How does a small helical protein grip a surface where hydrophobic side chains lie scattered among charges of both signs? That was the problem posed by the target, an HPt (histidine-containing phosphotransfer) domain-containing protein from Clostridia, whose largely helical site mixed leucines and alanines with acidic and basic residues.

The target sequence was: MADKVYVDSDLKALIPKFLENRKEEIVKARTLLKENNFSELAELGHAIKGTGGGYGFNFVTELGAKIEKAAKNEDQDEIKDLVKRLEEHLENAEIIYD

The starting design, an 81-residue minibinder, was: QEPPIERIIKSALRRFEAFEKELASGPGDDGPGRLSVKARLRDFLDTFEILLEEMDKLGVSDKELKAQIQRAMDEIRALLR

Here is the predicted structure of the unmutated complex.
Amino acid sequence: MADKVYVDSDLKALIPKFLENRKEEIVKARTLLKENNFSELAELGHAIKGTGGGYGFNFVTELGAKIEKAAKNEDQDEIKDLVKRLEEHLENAEIIYD
Amino acid sequence: QEPPIERIIKSALRRFEAFEKELASGPGDDGPGRLSVKARLRDFLDTFEILLEEMDKLGVSDKELKAQIQRAMDEIRALLR
């Protein structure tokens, strides 16, 4: 079931790089999780939270905040699930420019 | 009427200025760390690079605005070293 994301058409030129950067963060998150580096995972979640709202990707902001909180709780299983949900959202989102 | 690209650039510059103020408050134990700061700085740099390219494509030549973008990009590059 595809998530619909409504993006200001004026931002269209920025979206490919925005998505590429978020996918790179997913790879980094999985590396940090393997290392049990929860401090840096919390920082990464904070950065993801800070970048999502400007483009209309509210679920990215939400997941970033949840990753940050789960990392502060050192909840490895929850972080793994949240990173998976973020990846699925980025892969499956239907972007509607309006 | 203001071209949409100039509105977008001014918004990006305001967001960068707000981020700079956040950094000036200093990293505490609970503040953003080095990884978070570098990630945000790279996002701003990418944004400004794309916006500068879009200005050129559209033939928009607001010299003051281009100078503001370039100064922001130079500052970000220095911080990322």
């Amino acid at each position: 079931m595809a998530d619909k994301v409504y993006v200001d058409s004026d931002l269209k030129a920025l979206i490919p790089k925005f998505l590429e950067n978020r996918k790179e963060e997913i790879v980094k998150a999985r590396t940090l999780l393997k290392e049990n580096n929860f401090s840096e995972l919390a920082e990464l979640g904070h950065a993801i939270k800070g970048t999502g709202g400007g483009y209309g990707f509210n679920f990215v902001t939400e997941l970033g905040a949840k990753i940050e909180k789960a990392a502060k709780n050192e909840d490895q299983d929850e972080i793994k699930d949240l990173v998976k949900r973020l990846e699925e959202h980025l892969e499956n989102a239907e972007i509607i420019y309006d | 009427q203001e071209p949409p690209i100039e509105r977008i650039i001014k918004s990006a510059l305001r967001r960068f200025e707000a981020f700079e103020k956040e950094l000036a408050s200093g990293p505490g134990d609970d503040g953003p760390g080095r990884l978070s700061v570098k990630a945000r700085l790279r996002d701003f740099l990418d944004t400004f690079e794309i916006l500068l390219e879009e200005m050129d494509k559209l033939g928009v030549s607001d010299k003051e605005l281009k100078a503001q973008i370039q100064r922001a990009m130079d500052e970000i590059r220095a911080l990322l070293r």

Every structure here was modelled, and every effect on binding was computed from those models rather than measured.

The binder's second helix supplied most of the starting interface, running from the target's Glu43 and Ala47 across to its Leu14 and Ala13, while the first helix met the target's Asp10 and Leu11. A script chose the mutations and applied them to the best design so far, which I'll call the template.

In trial 1, with Ala39→Leu + Arg40→Met in place, the binder was predicted to bind far better. In the second helix, Ala39 had only grazed the target's Glu25 and Ala47, whereas leucine settled against its Leu44 and Ala47. Methionine kept arginine's contact with target Ala47 but not with Gly50. Fuller coverage of a hydrophobic patch was the likely benefit, though neither mutation was tested alone. Both entered the template.

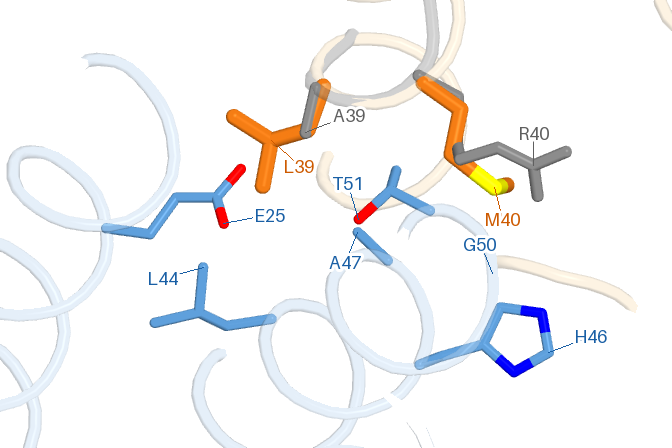
Ala39→Leu + Arg40→Met near target Leu44, Ala47 and Gly50, with old side chains gray, new ones orange and target residues blue. Each close-up shows one of several predicted models, with close polar atoms joined by dashes; some don't hold up in repeat predictions, and the text doesn't count them.

With Pro4→Asn + Ile8→Arg, in trial 2, predicted binding came out weaker than for the template. In the first helix, asparagine kept proline's contact with target Asp10 and added a hydrogen bond to it. Arginine, like isoleucine, lay against the target's Asp10 and Leu11, so perhaps the cost lay in putting a charge beside that leucine.

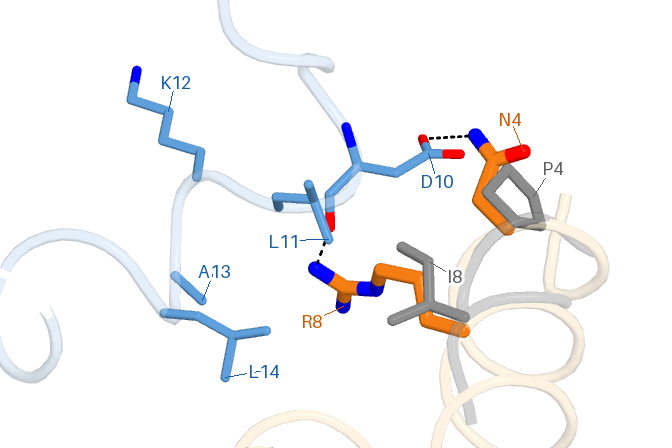
Pro4→Asn + Ile8→Arg near target Asp10, Leu11 and Leu14.

Modelling suggested that upon Asp46→Gln + Glu54→Ala, in trial 3, the binder lost a great deal of affinity. Glutamine preserved aspartate's contact with target Lys17 and hydrogen bond to Asn21, but without a negative charge to complement the lysine. Farther along the second helix, alanine gave up the contact with target Ala13. The binder's Pro4 and Leu39 also parted from the target's Asp10 and Leu44, respectively, suggesting a wider loosening.

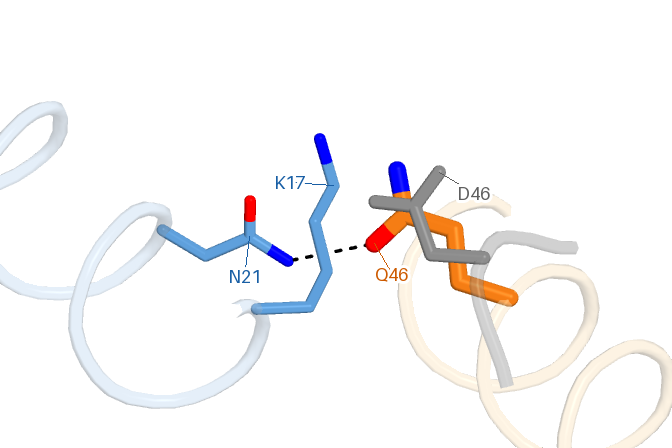
Asp46→Gln beside target Lys17 and Asn21.

In trial 4, Arg7→Lys + Arg34→Leu left predicted engagement comparable to the template's. Binder Arg7 had formed salt bridges with the target's Asp8 and Asp10, while lysine found no lasting partner. Position 34 merely brushed target Glu43 either way. Those bridges may have been worth little, as is common when water competes for the charges. The template stayed unchanged.

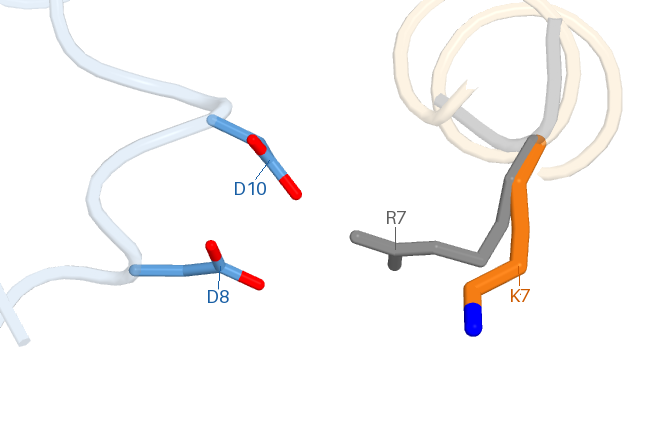
Arg7→Lys beside target Asp8 and Asp10.

Asp46→Tyr + Thr47→Gln, in trial 5, made computed binding much weaker. These second-helix neighbours still touched the target's Lys17 and Leu14, but their hydrogen bonds to its Asn21 and Tyr55 disappeared, and binder Leu39 slipped off target Leu44. The larger side chains apparently could not reproduce the polar fit of the short ones.

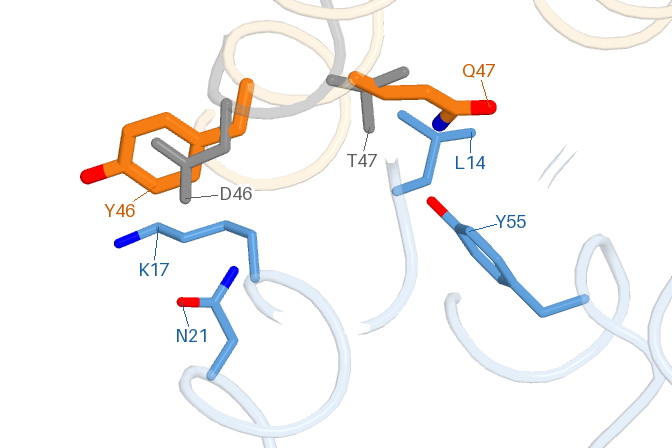
Asp46→Tyr + Thr47→Gln among target Leu14, Lys17, Asn21 and Tyr55.

In trial 6, with Arg34→Glu + Leu35→Asp in place, the binder was expected to bind far worse. Early in the second helix, Leu35 had rested against the target's Lys28, Glu40 and Glu43, with a backbone hydrogen bond to the last. Aspartate kept only Glu40, a like charge. Position 34 still skimmed target Glu43, and binder Gly33 gained a backbone hydrogen bond to it. Repulsion and lost packing probably outweighed that gain.

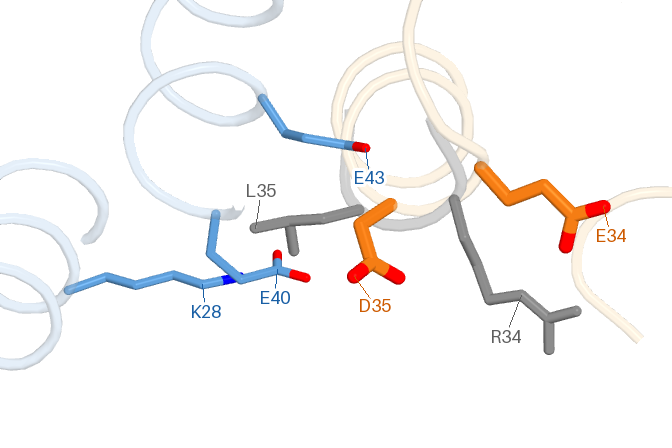
Arg34→Glu + Leu35→Asp near target Lys28, Glu40 and Glu43.

With Lys21→Ala + Asp30→Pro + Gly31→Ser, in trial 7, modelled binding came out about equal to the template's. Neither the first-helix position nor the two loop positions held the target steadily, before or after. Around target Glu43, the binder's Arg34 gained a salt bridge and Ser36 a hydrogen bond, while Leu35 lost its backbone bond. The mutations were not kept.

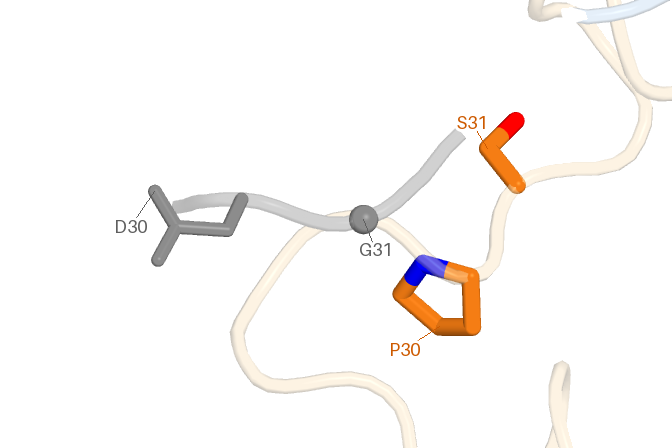
Asp30→Pro + Gly31→Ser, with the old binder overlaid on the new pose and no target residue near enough to draw.

Modelling suggested that upon Ile8→Arg + Glu54→Leu, in trial 8, the binder lost affinity. Arginine retained the contacts with target Asp10 and Leu11 and added salt bridges to Asp8 and Asp10, while leucine, like glutamate, touched target Ala13. The contacts did not explain the decline, though arginine at position 8 had now appeared in two setbacks.

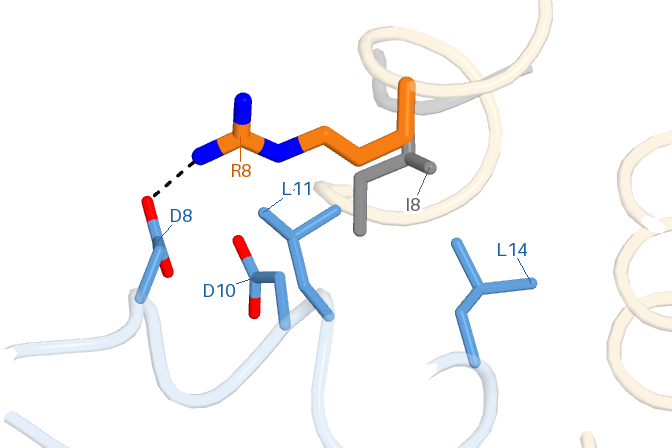
Ile8→Arg among target Asp8, Asp10, Leu11 and Leu14.

In trial 9, Gly33→Thr + Leu35→Tyr + Leu39→His sharply reduced predicted engagement. The loop threonine reached target His46. Tyrosine hydrogen-bonded to target Lys28 and touched Glu43 and Leu44, but lost leucine's contact with Glu40. Histidine traded target Leu44 for Glu25, and binder positions 35 and 36 both lost their backbone bonds to target Glu43. Polar rings seemed a poor substitute for the leucines.

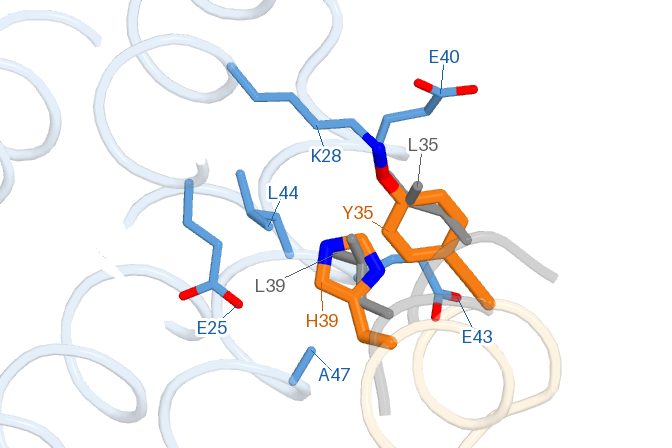
Leu35→Tyr + Leu39→His near target Glu25, Lys28, Glu43 and Leu44.

Ser36→Lys + Leu51→Ile, in trial 10, made computed binding weaker. Lysine preserved serine's backbone bond to target Glu43 and its contacts with Glu43 and His46. Later in the second helix, isoleucine lost leucine's hold on target Leu14. Branching closer to the backbone may have cost that hydrophobic contact, although the lysine could also have contributed to the decline.

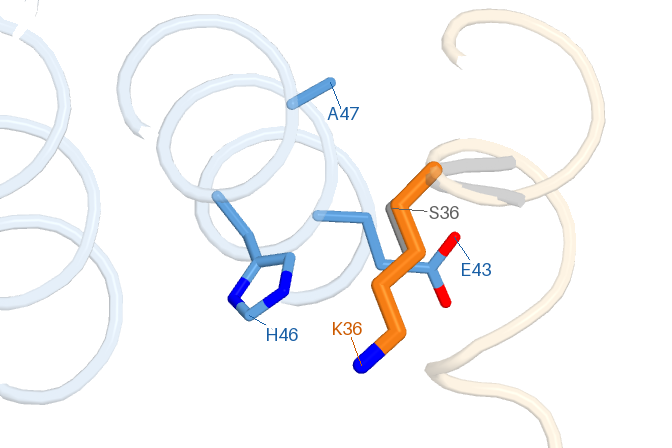
Ser36→Lys beside target Glu43, His46 and Ala47.

In trial 11, with Ile8→Val + Gly31→Ser + Pro32→Gln in place, the binder was predicted to bind better. Valine kept the contacts with target Asp10 and Leu11, and position 32 still only grazed target His46. Where glycine had lacked a steady partner, Ser31 nestled against the target's Ala42, His46 and Glu68, hydrogen-bonding to that glutamate through backbone and side chain. Binder Arg34 also gained a backbone bond to target Glu43. The wider footprint may have helped, but the same serine had found no partner in trial 7, so context evidently mattered. All three mutations joined the template.

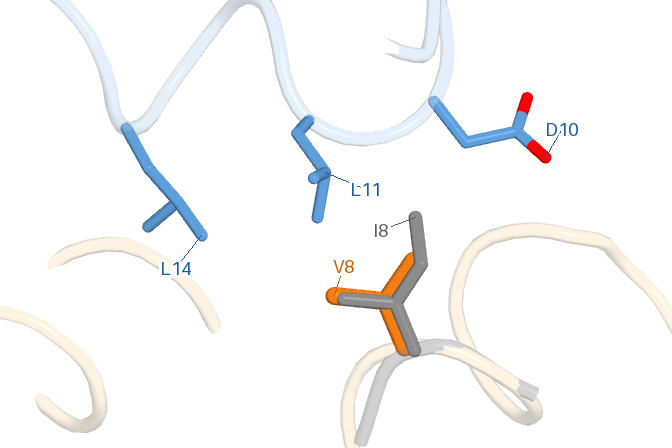
Ile8→Val beside target Asp10, Leu11 and Leu14.

With Arg34→Tyr + Ser36→Ala + Leu39→Ala, in trial 12, predicted binding came out far weaker than for the new template. Positions 34 and 36 kept their backbone bonds to target Glu43. Alanine at 39, however, lost target Leu44 and scarcely reached Ala47, making the uncovered hydrophobic patch the likeliest explanation.

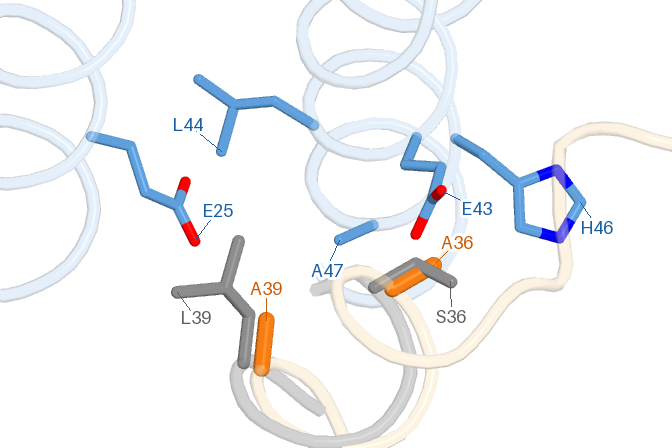
Ser36→Ala + Leu39→Ala near target Glu43, Leu44 and Ala47.

Modelling suggested that upon Asp30→Pro + Lys66→Glu + Leu79→Met, in trial 13, the binder roughly retained its affinity. The third-helix positions, 66 and 79, stayed off the interface. Proline lost aspartate's contact with target His46, and binder Ser31 lost target Ala42, His46 and its side-chain bond to Glu68. New contacts from binder Leu35 and Ser36 to target Leu44, Glu43 and His46 perhaps compensated. The template stood.

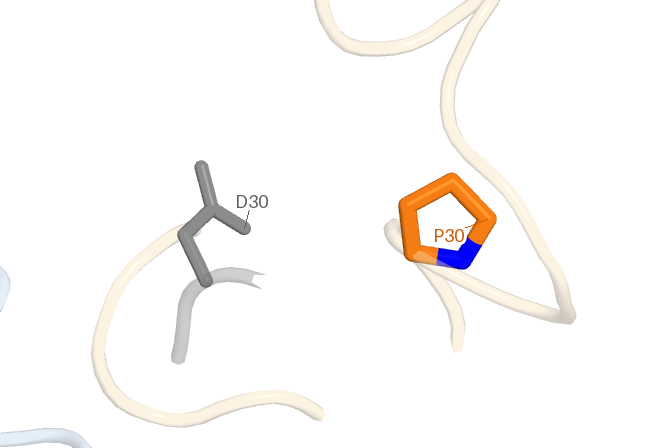
Asp30→Pro, with the old binder overlaid on the new pose and no target residue near enough to draw.

In trial 14, Thr47→Ala + Asp56→Lys + Arg81→Gln left predicted engagement about level with the template's. Alanine lost threonine's hydrogen bond to target Tyr55 and most of its contact with Leu14, while positions 56 and 81 had no steady partners either way. That bond therefore looked dispensable, which shifted suspicion for trial 5 toward losing Asp46 or adding bulk. Nothing was carried forward.

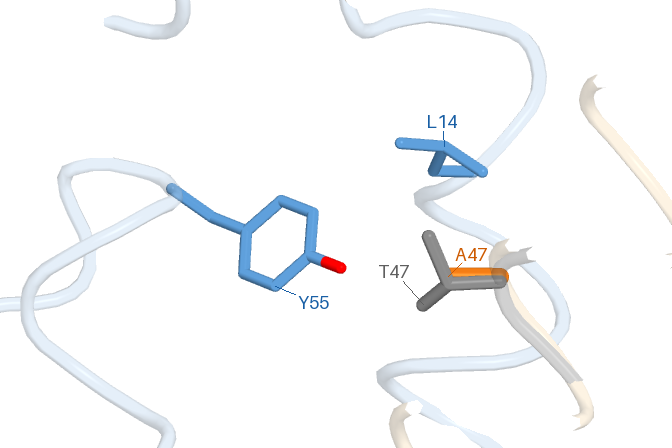
Thr47→Ala beside target Leu14 and Tyr55.

Leu39→Phe + Glu54→Leu, in trial 15, made modelled binding much weaker. Phenylalanine kept target Leu44 but exchanged Ala47 for the charged Glu25 and Lys28, and binder Leu35 lost its own contact with that lysine. Leucine at 54 only skimmed target Ala13, where glutamate had rested. The ring was plausibly the wrong shape for the patch, though the two effects could not be separated.

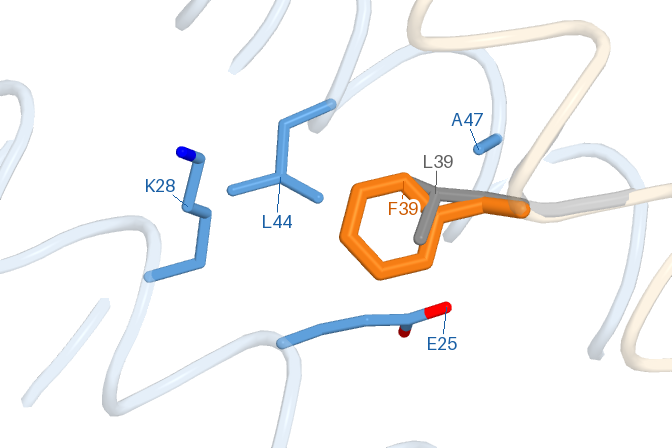
Leu39→Phe among target Glu25, Lys28, Leu44 and Ala47.

In trial 16, with Arg7→Gln + Asp29→Glu + Ser36→Asn in place, the binder was expected to bind far worse. Previously, Arg7 had bridged to target Asp8 and Asp10, the loop's Asp29 had brushed target Lys72, and Ser36 had bonded through its backbone to target Glu43. The variant could not be placed reliably on the target, so no new contacts could explain the result.

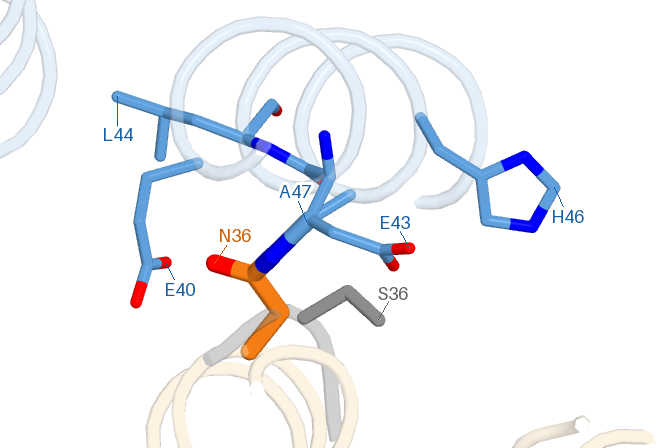
Ser36→Asn near target Glu43, His46 and Ala47.

With Met40→Gln + Glu54→Gln, in trial 17, predicted binding came out about equal to the template's. The glutamines preserved the contacts with target Ala47 and Ala13, respectively, suggesting that neither methionine's hydrophobicity nor glutamate's charge was essential. In the binder's loop, Gln32 gained target His46 while Ser31 lost target Ala42. The template was retained.

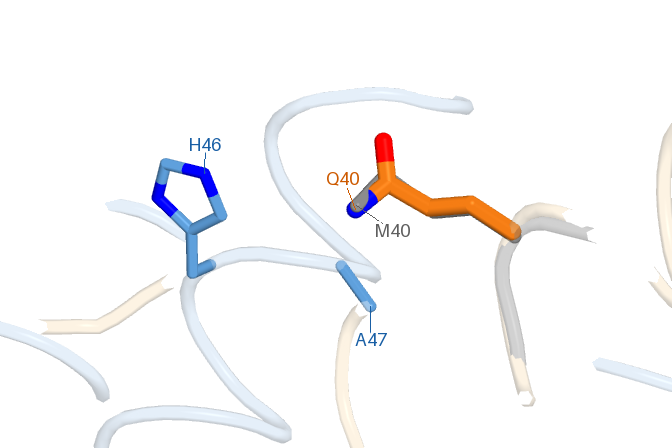
Met40→Gln beside target His46 and Ala47.

The best design overall was thus the template from trial 11, carrying Ile8→Val + Gly31→Ser + Pro32→Gln + Ala39→Leu + Arg40→Met. It had a confidently modelled interface and was predicted to bind far better than the start.

Its sequence was: QEPPIERVIKSALRRFEAFEKELASGPGDDSQGRLSVKLMLRDFLDTFEILLEEMDKLGVSDKELKAQIQRAMDEIRALLR

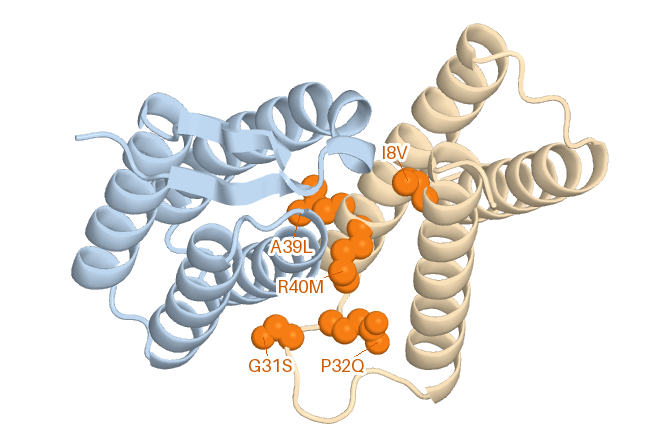
The final complex, with the target pale blue, the binder pale orange and side chains that differ from the start as orange spheres.

So what did this target want? Mutations always came in groups, so these lessons are inferences. The predictions favored an interface carried by the binder's second helix, with leucine at 39 spanning target Leu44 and Ala47, leucine at 35 against target Lys28, Glu40 and Glu43, and leucine at 51 reaching target Leu14. They favored aspartate at 46 beside target Lys17 and Asn21, and backbone hydrogen bonds from positions 34 to 36 to target Glu43, with serine at 36. Outside that helix, they favored valine or isoleucine at 8 and a loop that brought Ser31 to target Glu68. The binder's Asp43, paired with target Arg22, and Ile50, against target Leu14, were never varied.

The predictions tolerated lysine at binder position 7, alanine at 47, and glutamine at 40 and 54. They went against designs with acids at 34 and 35, arginine at 8, larger neutral residues at 46, alanine or leucine at 54, and either alanine or a ring in place of the leucine at 39.